Tuning a nanobody against a DUF1508 protein

An asparagine on a loop of the target, a DUF1508 domain-containing protein from Pandoraea, stood out in the starting complex: three residues of the nanobody's CDR1 hydrogen-bonded to it through their backbones. All structures and outcomes here were computed rather than measured, and real binding may differ.

Target sequence: MSGTFELRRAANGDFTFRLVSSQGQIIVSSANYKARASARNGIASVRKNALESGRYERRISTAGRHYFILKARNGEPIAQSPMLASDQDVQAAIDLLKQTVTEADVADVSL

Starting nanobody: EVQLVESGGGLVRAGGSLRLSCAASLRTSGIFINTMGWFRQDPGKEREFVAAIEWISGSTSYPDSVKGRFTISKDNARNAVYLQMNNLKPEDTAVYYCAVTAVTARTLSESDYWGQGTQVTVSS

The predicted pose of the binder on its target:
């Protein structure tokens, strides 16, 4: 059983994607894109960059919540984790992303 | 760059219900929504937190003053949140503001965006 990249279209026409585990946990979510092809390129970028330890930026929100940003090689942010309670939870989320990304299918529910 | 449009305010008698709506318009690409929620303010007082929802997880939070009476929910497809307010009391009278915390991909800066506010008046 593997996770799924879900590519979605909002009512305003914007596209987003998220990676959902086989158990329904949202692992990462994208920013908004104005074109479907851009969102698909973002999915490919997550697959490529998630396996590289140097592509993760750990952050703390102003509300004190912990999360990470996955970046491309050039530093461009690709996807964001949910808000989490601790650095330990961030590490677990990174590990889950790495375990899930390789075999995850793409479900384009924007059609 | 996020624009917020609120609706649903009005006049209601104590014990009544109202449902507020707020839709976020994302004017550019590369915006990560972190949290959406509601604050309220009486004239001359500080703005009070009312409800929030973490965008990705769906986790909600409320202060004790509204817990059990107010419910926040979201609609991912519309980038919208709703506040169902039940068993309203005169002390719930205030201007209610929608708020979004977002991070832009270009700068990775966290910014807050605010709506114009909608009046809720609860009469005795």
């Amino acid at each position: 059983m593997s996770g799924t990249f879900e590519l979605r279209r909002a009512a305003n026409g914007d596209f987003t994607f998220r990676l959902v585990s086989s158990q329904g946990q949202i692992i990462v979510s994208s920013a908004n894109y104005k074109a479907r092809a851009s969102a698909r390129n973002g999915i490919a970028s997550v697959r490529k960059n998630a396996l590289e330890s140097g592509r993760y930026e750990r952050r703390i929100s102003t509300a004190g919540r912990h999360y990470f940003i996955l970046k491309a090689r050039n530093g461009e942010p690709i996807a964001q984790s949910p808000m989490l309670a601790s650095d330990q939870d961030v590490q677990a989320a990174i590990d889950l992303l790495k375990q899930t990304v390789t075999e995850a299918d793409v479900a384009d529910v924007s059609l | 760059e996020v624009q917020l449009v609120e609706s649903g305010g009005g006049l209601v008698r104590a014990g009544g219900s109202l449902r507020l709506s707020c839709a976020a318009s994302l004017r550019t690409s590369g915006i990560f929504i972190n949290t959406m929620g509601w604050f309220r303010q009486d004239p001359g007082k500080e703005r009070e937190f009312v409800a929030a929802i973490e965008w990705i997880s769906g986790s909600t939070s409320y202060p004790d003053s509204v817990k059990g009476r107010f419910t926040i929910s979201k609609d991912n497809a519309r980038n919208a949140v709703y506040l169902q307010m039940n068993n309203l009391k005169p002390e719930d009278t205030a201007v209610y503001y929608c708020a979004v915390t977002a991070v832009t991909a270009r700068t990775l800066s966290e910014s807050d965006y605010w709506g114009q506010g909608t009046q809720v008046t609860v009469s005795s």

Numbering runs sequentially along each chain, without an antibody scheme. That asparagine was target N32. Every change was made in the nanobody and compared with the reference, the best design up to that point.

Trial 1 changed A to L at position 105 in CDR3, where the alanine rested against target P77. The predicted effect on binding was strongly negative. No reliable binding arrangement emerged, and the contacts did not explain why.

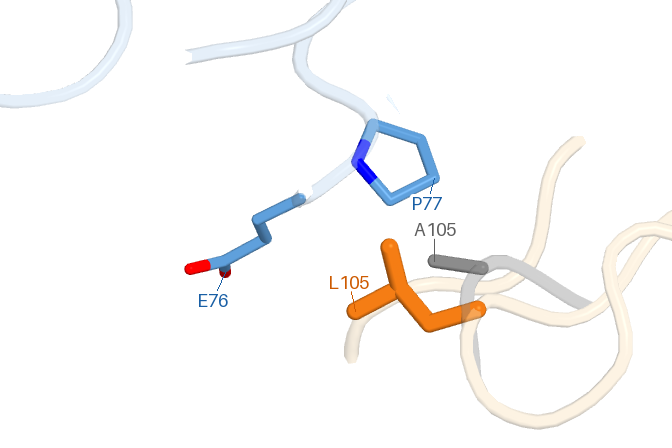
A to L at 105 near target E76 and P77, with the old side chain gray, the new one orange and target residues blue. Here and below, any dashes link polar atoms that lie close in one sampled model; the text counts only contacts that most of the models share.

Trial 2 changed G to F at 30, E to Y at 54, I to P at 56 and V to N at 103. G30 bonded to target N32, E54 formed a salt bridge with target R65, I56 lay against target I26, S29 and P82, and V103 grazed target Y67 and Q80. According to the prediction, this binder was far worse at holding the target. Its placement became uncertain, and no single change could be blamed.

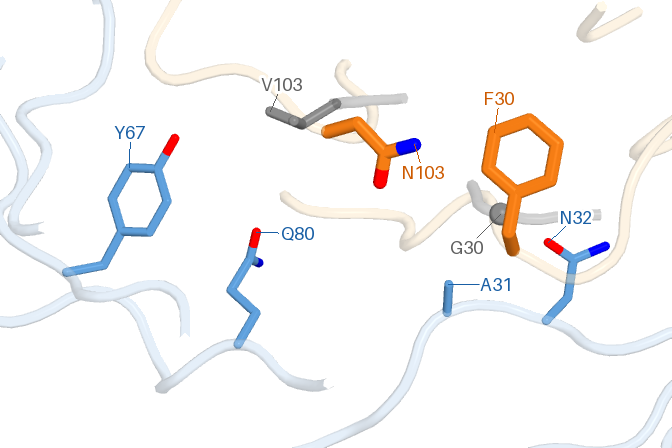
G to F at 30 and V to N at 103, with target A31, N32, Y67 and Q80.

Trial 3 changed L to E at 26, G to Q at 30, F to S at 32 and E to A at 110. L26 and G30 met target N32, F32 nestled among target S30, A31, P77, A79 and Q80, and E110 hydrogen-bonded to target T62. Our calculations indicated that the set strongly disfavored complex formation. No convincing complex remained, plausibly because nonpolar packing and hydrogen bonds were given up together.

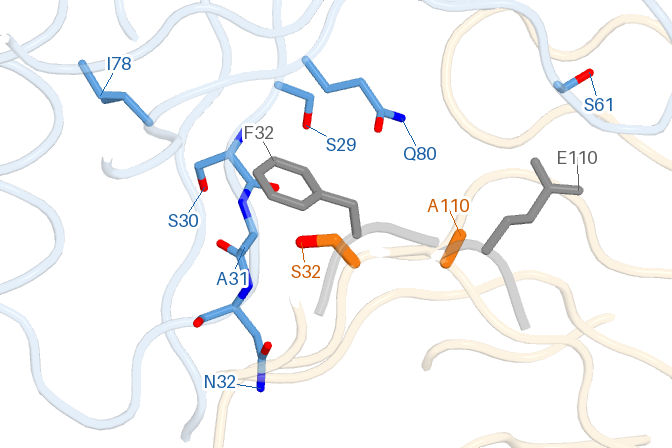
F to S at 32 and E to A at 110, with target S30, A31, S61 and Q80.

Trial 4 changed only F to N at position 32, the CDR1 ring bridging target A31 and A79. The modelled effect on binding was sharply negative. The nanobody found no clear position, probably because a small polar amide could not replace the ring's broad surface.

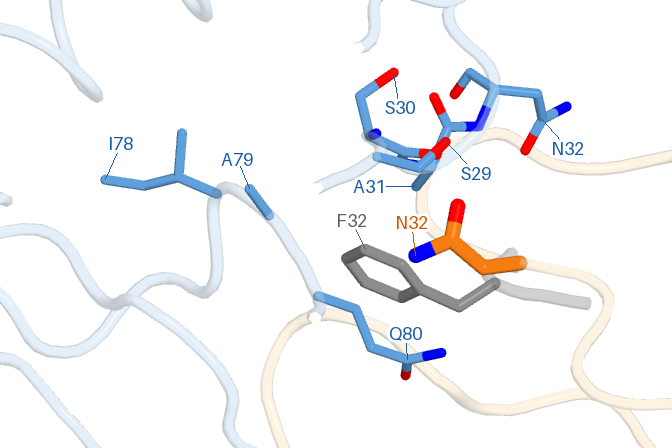
F to N at 32, with target S30, A31, A79 and Q80.

Trial 5 changed E to S at position 110 in CDR3, where glutamate touched target S61 and bonded to both the side chain and backbone of T62. The prediction made this binder much worse at holding the target. Docking became unreliable, perhaps because serine was too short to reach those partners.

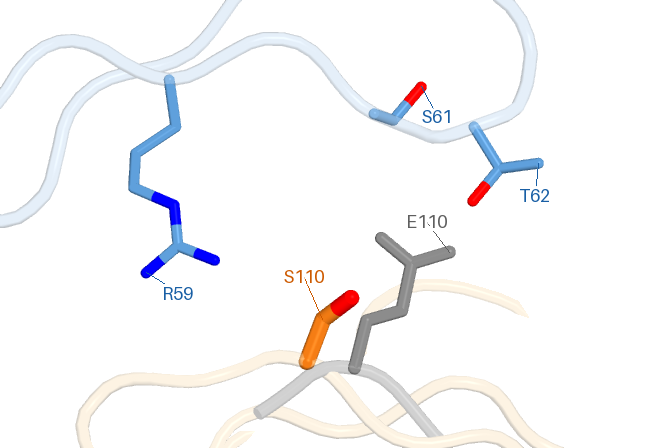
E to S at 110, with target R59, S61 and T62.

Trial 6 changed I to V at position 31 in CDR1, whose backbone bonded to target N32. Our calculations indicated that this disfavored the complex. Valine kept the same bonds, so the contacts left the loss unexplained.

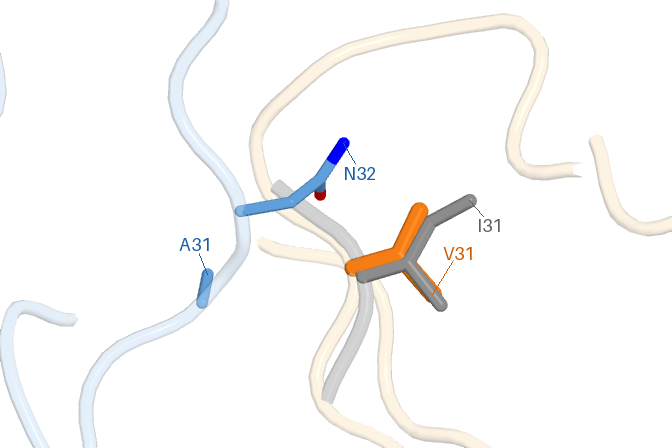
I to V at 31, with target A31 and N32.

Trial 7 changed F to Y at position 32, adding a hydroxyl to the ring beside target S30, A31 and P77. The expected effect on binding was strongly negative. There was no dependable fit, suggesting that the site lacked either room or a partner for the hydroxyl.

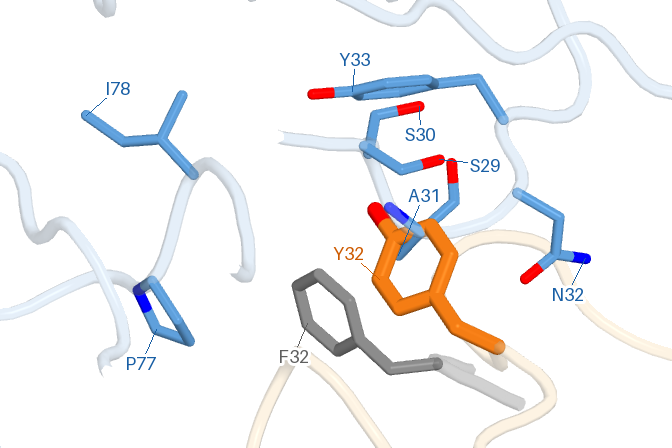
F to Y at 32, with target S30, A31, P77 and I78.

Trial 8 changed L to H at position 108 in CDR3. Leucine leaned on target I69 and P77, and its backbone bonded to target R59. According to the prediction, the binder became far worse at holding the target. Histidine kept R59 and P77 but lost I69, and binder E110 stopped packing against target T62. A polar ring probably suited this greasy patch poorly.

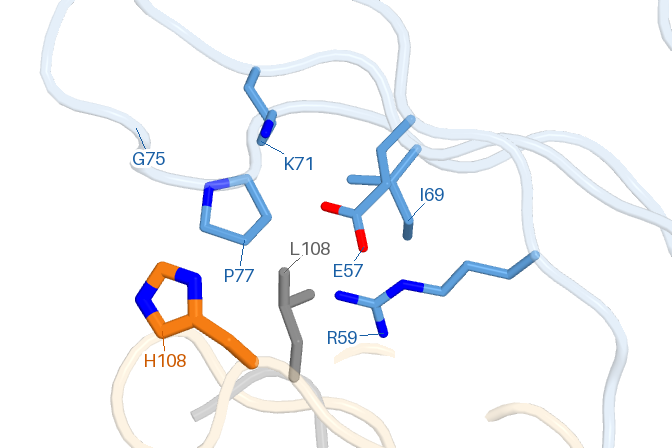
L to H at 108, with target R59, I69 and P77.

Trial 9 changed E to Q at position 110, the hydrogen-bonding partner of target T62. Our calculations indicated that this worked against complex formation. Glutamine only brushed target R59, S61, T62 and Y67, although binder I56 gained contact with target Q80. Since glutamine matches glutamate in length, the charged carboxylate, a stronger hydrogen-bond acceptor, seemed to matter as well as reach.

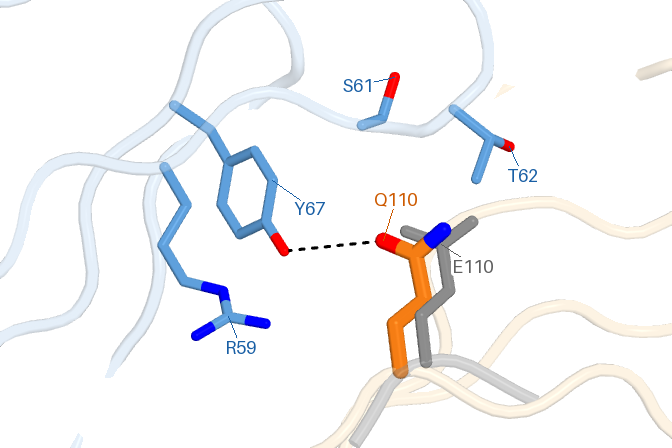
E to Q at 110, with target R59, S61, T62 and Y67.

Trial 10 changed S to K at position 109, a CDR3 residue with no lasting target contact. The predicted effect on binding was positive, and this design became the reference. Lysine made no lasting contact either, so the interface offered no explanation.

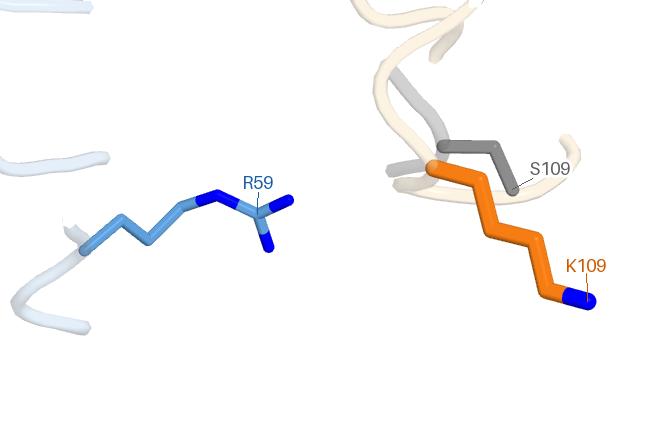
S to K at 109, with target R59.

Trial 11 changed T to S at 35, V to W at 103, A to L at 105 and S to E at 111. V103 skimmed target Y67, I69 and Q80, A105 touched target P77, and the other two had no stable contacts. According to the prediction, the binder became better at holding the target, and all four changes entered the reference.

W103 lay against target R59, I69, P77 and Q80 and hydrogen-bonded to Q80, while L105 touched target E76 and P77. Binder I33 and I56 also gained contacts with Q80, whereas S35 and E111 stayed uninvolved. Tryptophan offers a broad face and a hydrogen-bond donor, which plausibly suited this mixed surface, but its contribution was not isolated. L105 had hurt the prediction alone in trial 1, so its effect apparently depended on its surroundings.

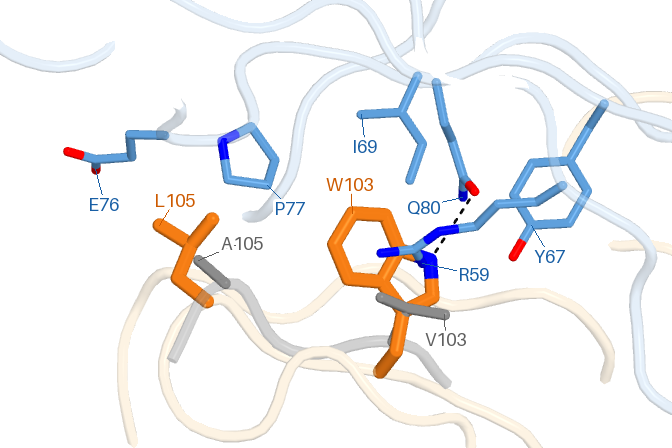
V to W at 103 and A to L at 105, with target R59, I69, E76, P77 and Q80.

Trial 12 changed T to L at position 101 in CDR3, which lightly touched target T62. Our calculations indicated that this disfavored the complex. Leucine touched T62 just as lightly, leaving the cause unclear.

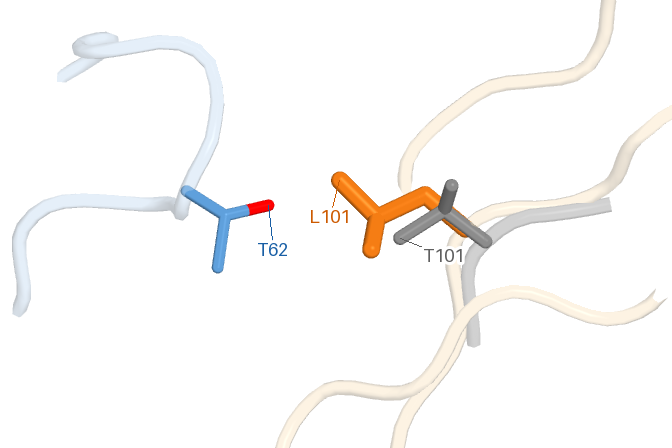
T to L at 101, with target T62.

Trial 13 changed L to N at 26, S to D at 29, I to Y at 31 and W to D at 103. The first three sat along the target's N32 loop, and W103 covered target I69 and P77. The computed effect on binding was severely negative. No settled complex appeared. Putting a small charged group on a partly nonpolar patch may have contributed, but the CDR1 changes could also have been responsible.

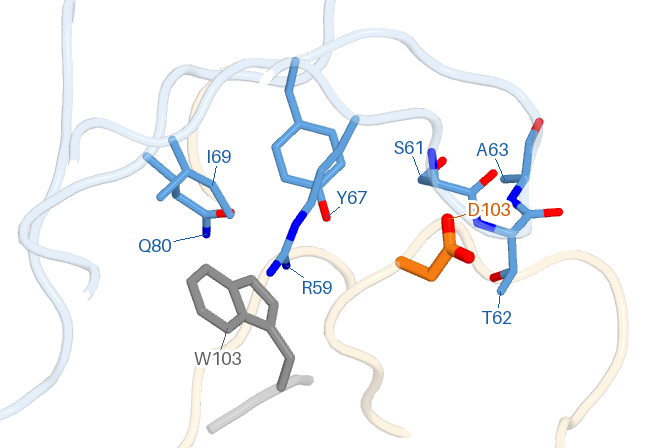
W to D at 103, with target R59, Y67, I69 and Q80.

Trial 14 changed I to R at 31, E to P at 54, I to T at 56 and E to S at 110. These residues had engaged target N32, R65, P82 and T62, respectively. The prediction left this binder far worse at holding the target. Its position was unresolved. S110 had already been damaging alone, so little could be inferred about the others.

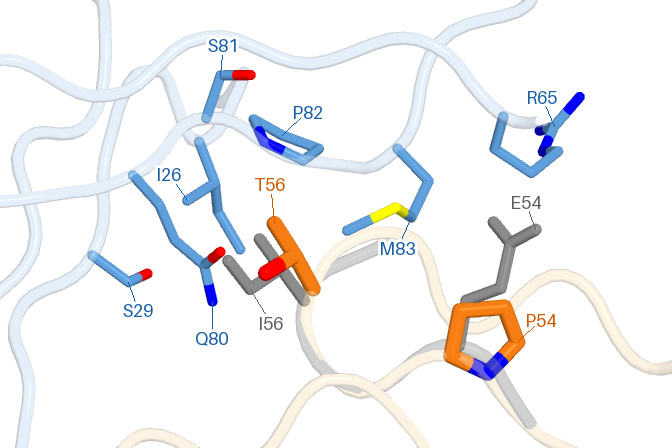
I to T at 56 and E to P at 54, with target I26, R65, P82 and M83.

Trial 15 changed G to I at position 30 in CDR1, whose backbone bonded to target N32. Our calculations indicated that this heavily disfavored complex formation. No trustworthy arrangement was found. Glycine allows backbone shapes that other residues resist, and the loop may have needed one to reach N32.

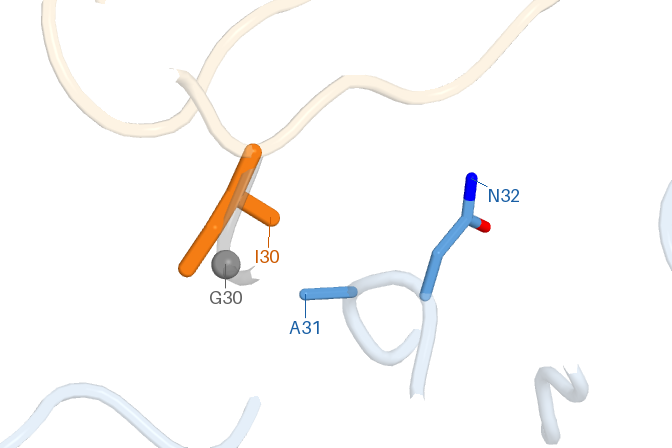
G to I at 30, with target A31 and N32.

Trial 16 changed S to K at position 29 in CDR1, which grazed target N32, Y33 and K34. The predicted effect on binding was strongly negative. The nanobody lost its defined placement, possibly through crowding in the loop or repulsion from K34.

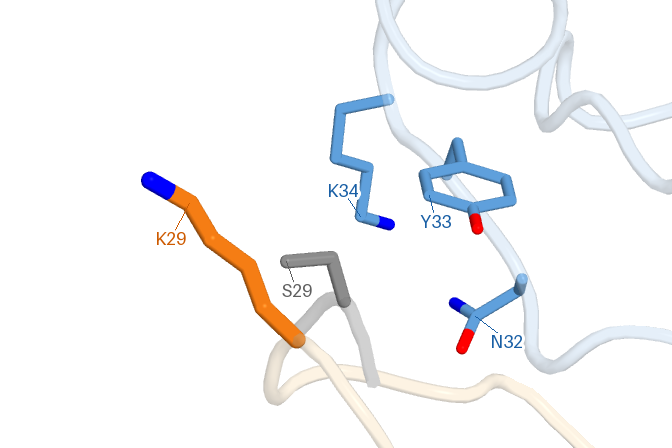
S to K at 29, with target N32, Y33 and K34.

Trial 17 changed F to L at position 32, whose ring by then also touched target I78. According to the prediction, the binder became much worse at holding the target. The model gave no firm fit, suggesting that a nonpolar side chain was insufficient without phenylalanine's size and flat shape.

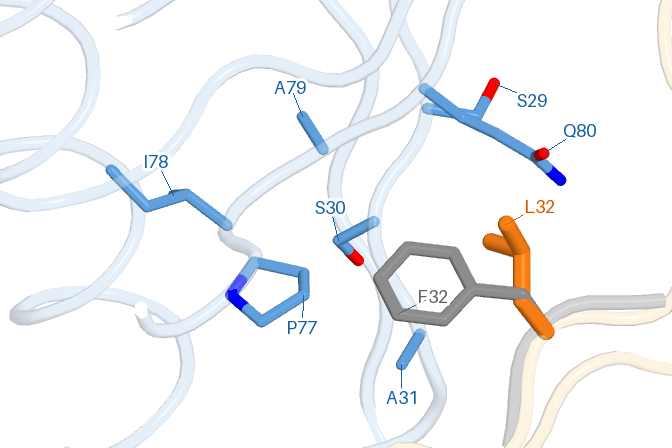
F to L at 32, with target A31, P77, I78 and A79.

Trial 18 changed L to V at 26, F to I at 32, N to L at 34 and L to I at 108. L26 touched target N32, F32 sat between target A31 and A79, N34 bonded to target Q80, and L108 met target R59 and P77. Our calculations indicated that the set greatly disfavored the complex. No credible docking survived. Losing the ring was a likely contributor, given the single changes at 32.

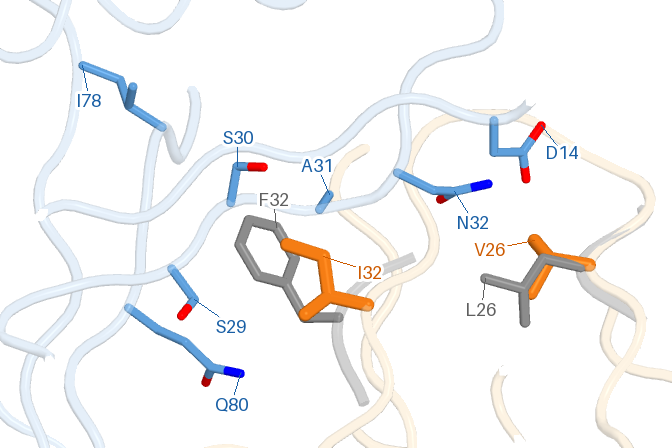
F to I at 32 and L to V at 26, with target A31, N32, I78 and Q80.

Trial 19 changed D to I at position 112, a CDR3 residue with no persistent target contact. The predicted effect on binding was positive, and the change was kept. Isoleucine also stayed clear of the target, so any benefit was presumably indirect.

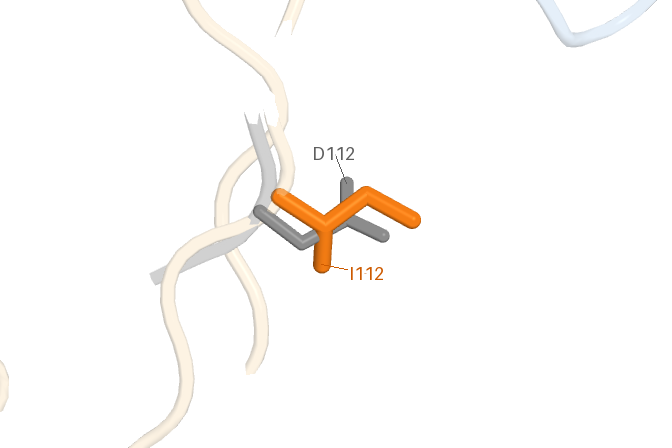
D to I at 112, with no target residue close enough to draw.

That design was the best overall, with a confidently modelled interface and far better predicted binding than the start. It carried S35, W103, L105, K109, E111 and I112.

Final nanobody: EVQLVESGGGLVRAGGSLRLSCAASLRTSGIFINSMGWFRQDPGKEREFVAAIEWISGSTSYPDSVKGRFTISKDNARNAVYLQMNNLKPEDTAVYYCAVTAWTLRTLKEEIYWGQGTQVTVSS

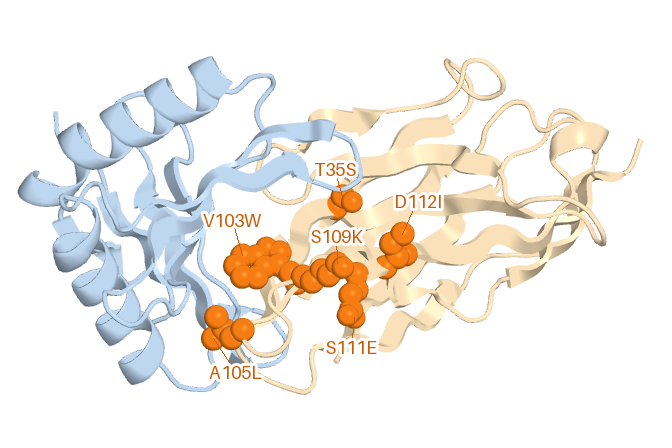
The final complex, with the target pale blue, the binder pale orange and side chains differing from the start as orange spheres.

For this target, the predictions favor a CDR1 that presents its backbone to target N32, with serine at 29, glycine at 30 and isoleucine at 31. They favor phenylalanine at 32 against the target's A31 and A79, nonpolar leucine at 108 by target P77, and glutamate at 110 for target T62. Tryptophan at 103 and leucine at 105 were favored only as part of a group. Binder N34 at target Q80, E54 at target R65 and I56 at target P82 also carried the interface, though none was tested alone.

The predictions argue against bulk at 29 or 30, replacing the ring at 32 even with tyrosine, a polar ring at 108, and shortening or neutralizing 110. They also favor lysine at 109 and isoleucine at 112, outside the contact surface, for reasons the contacts did not reveal.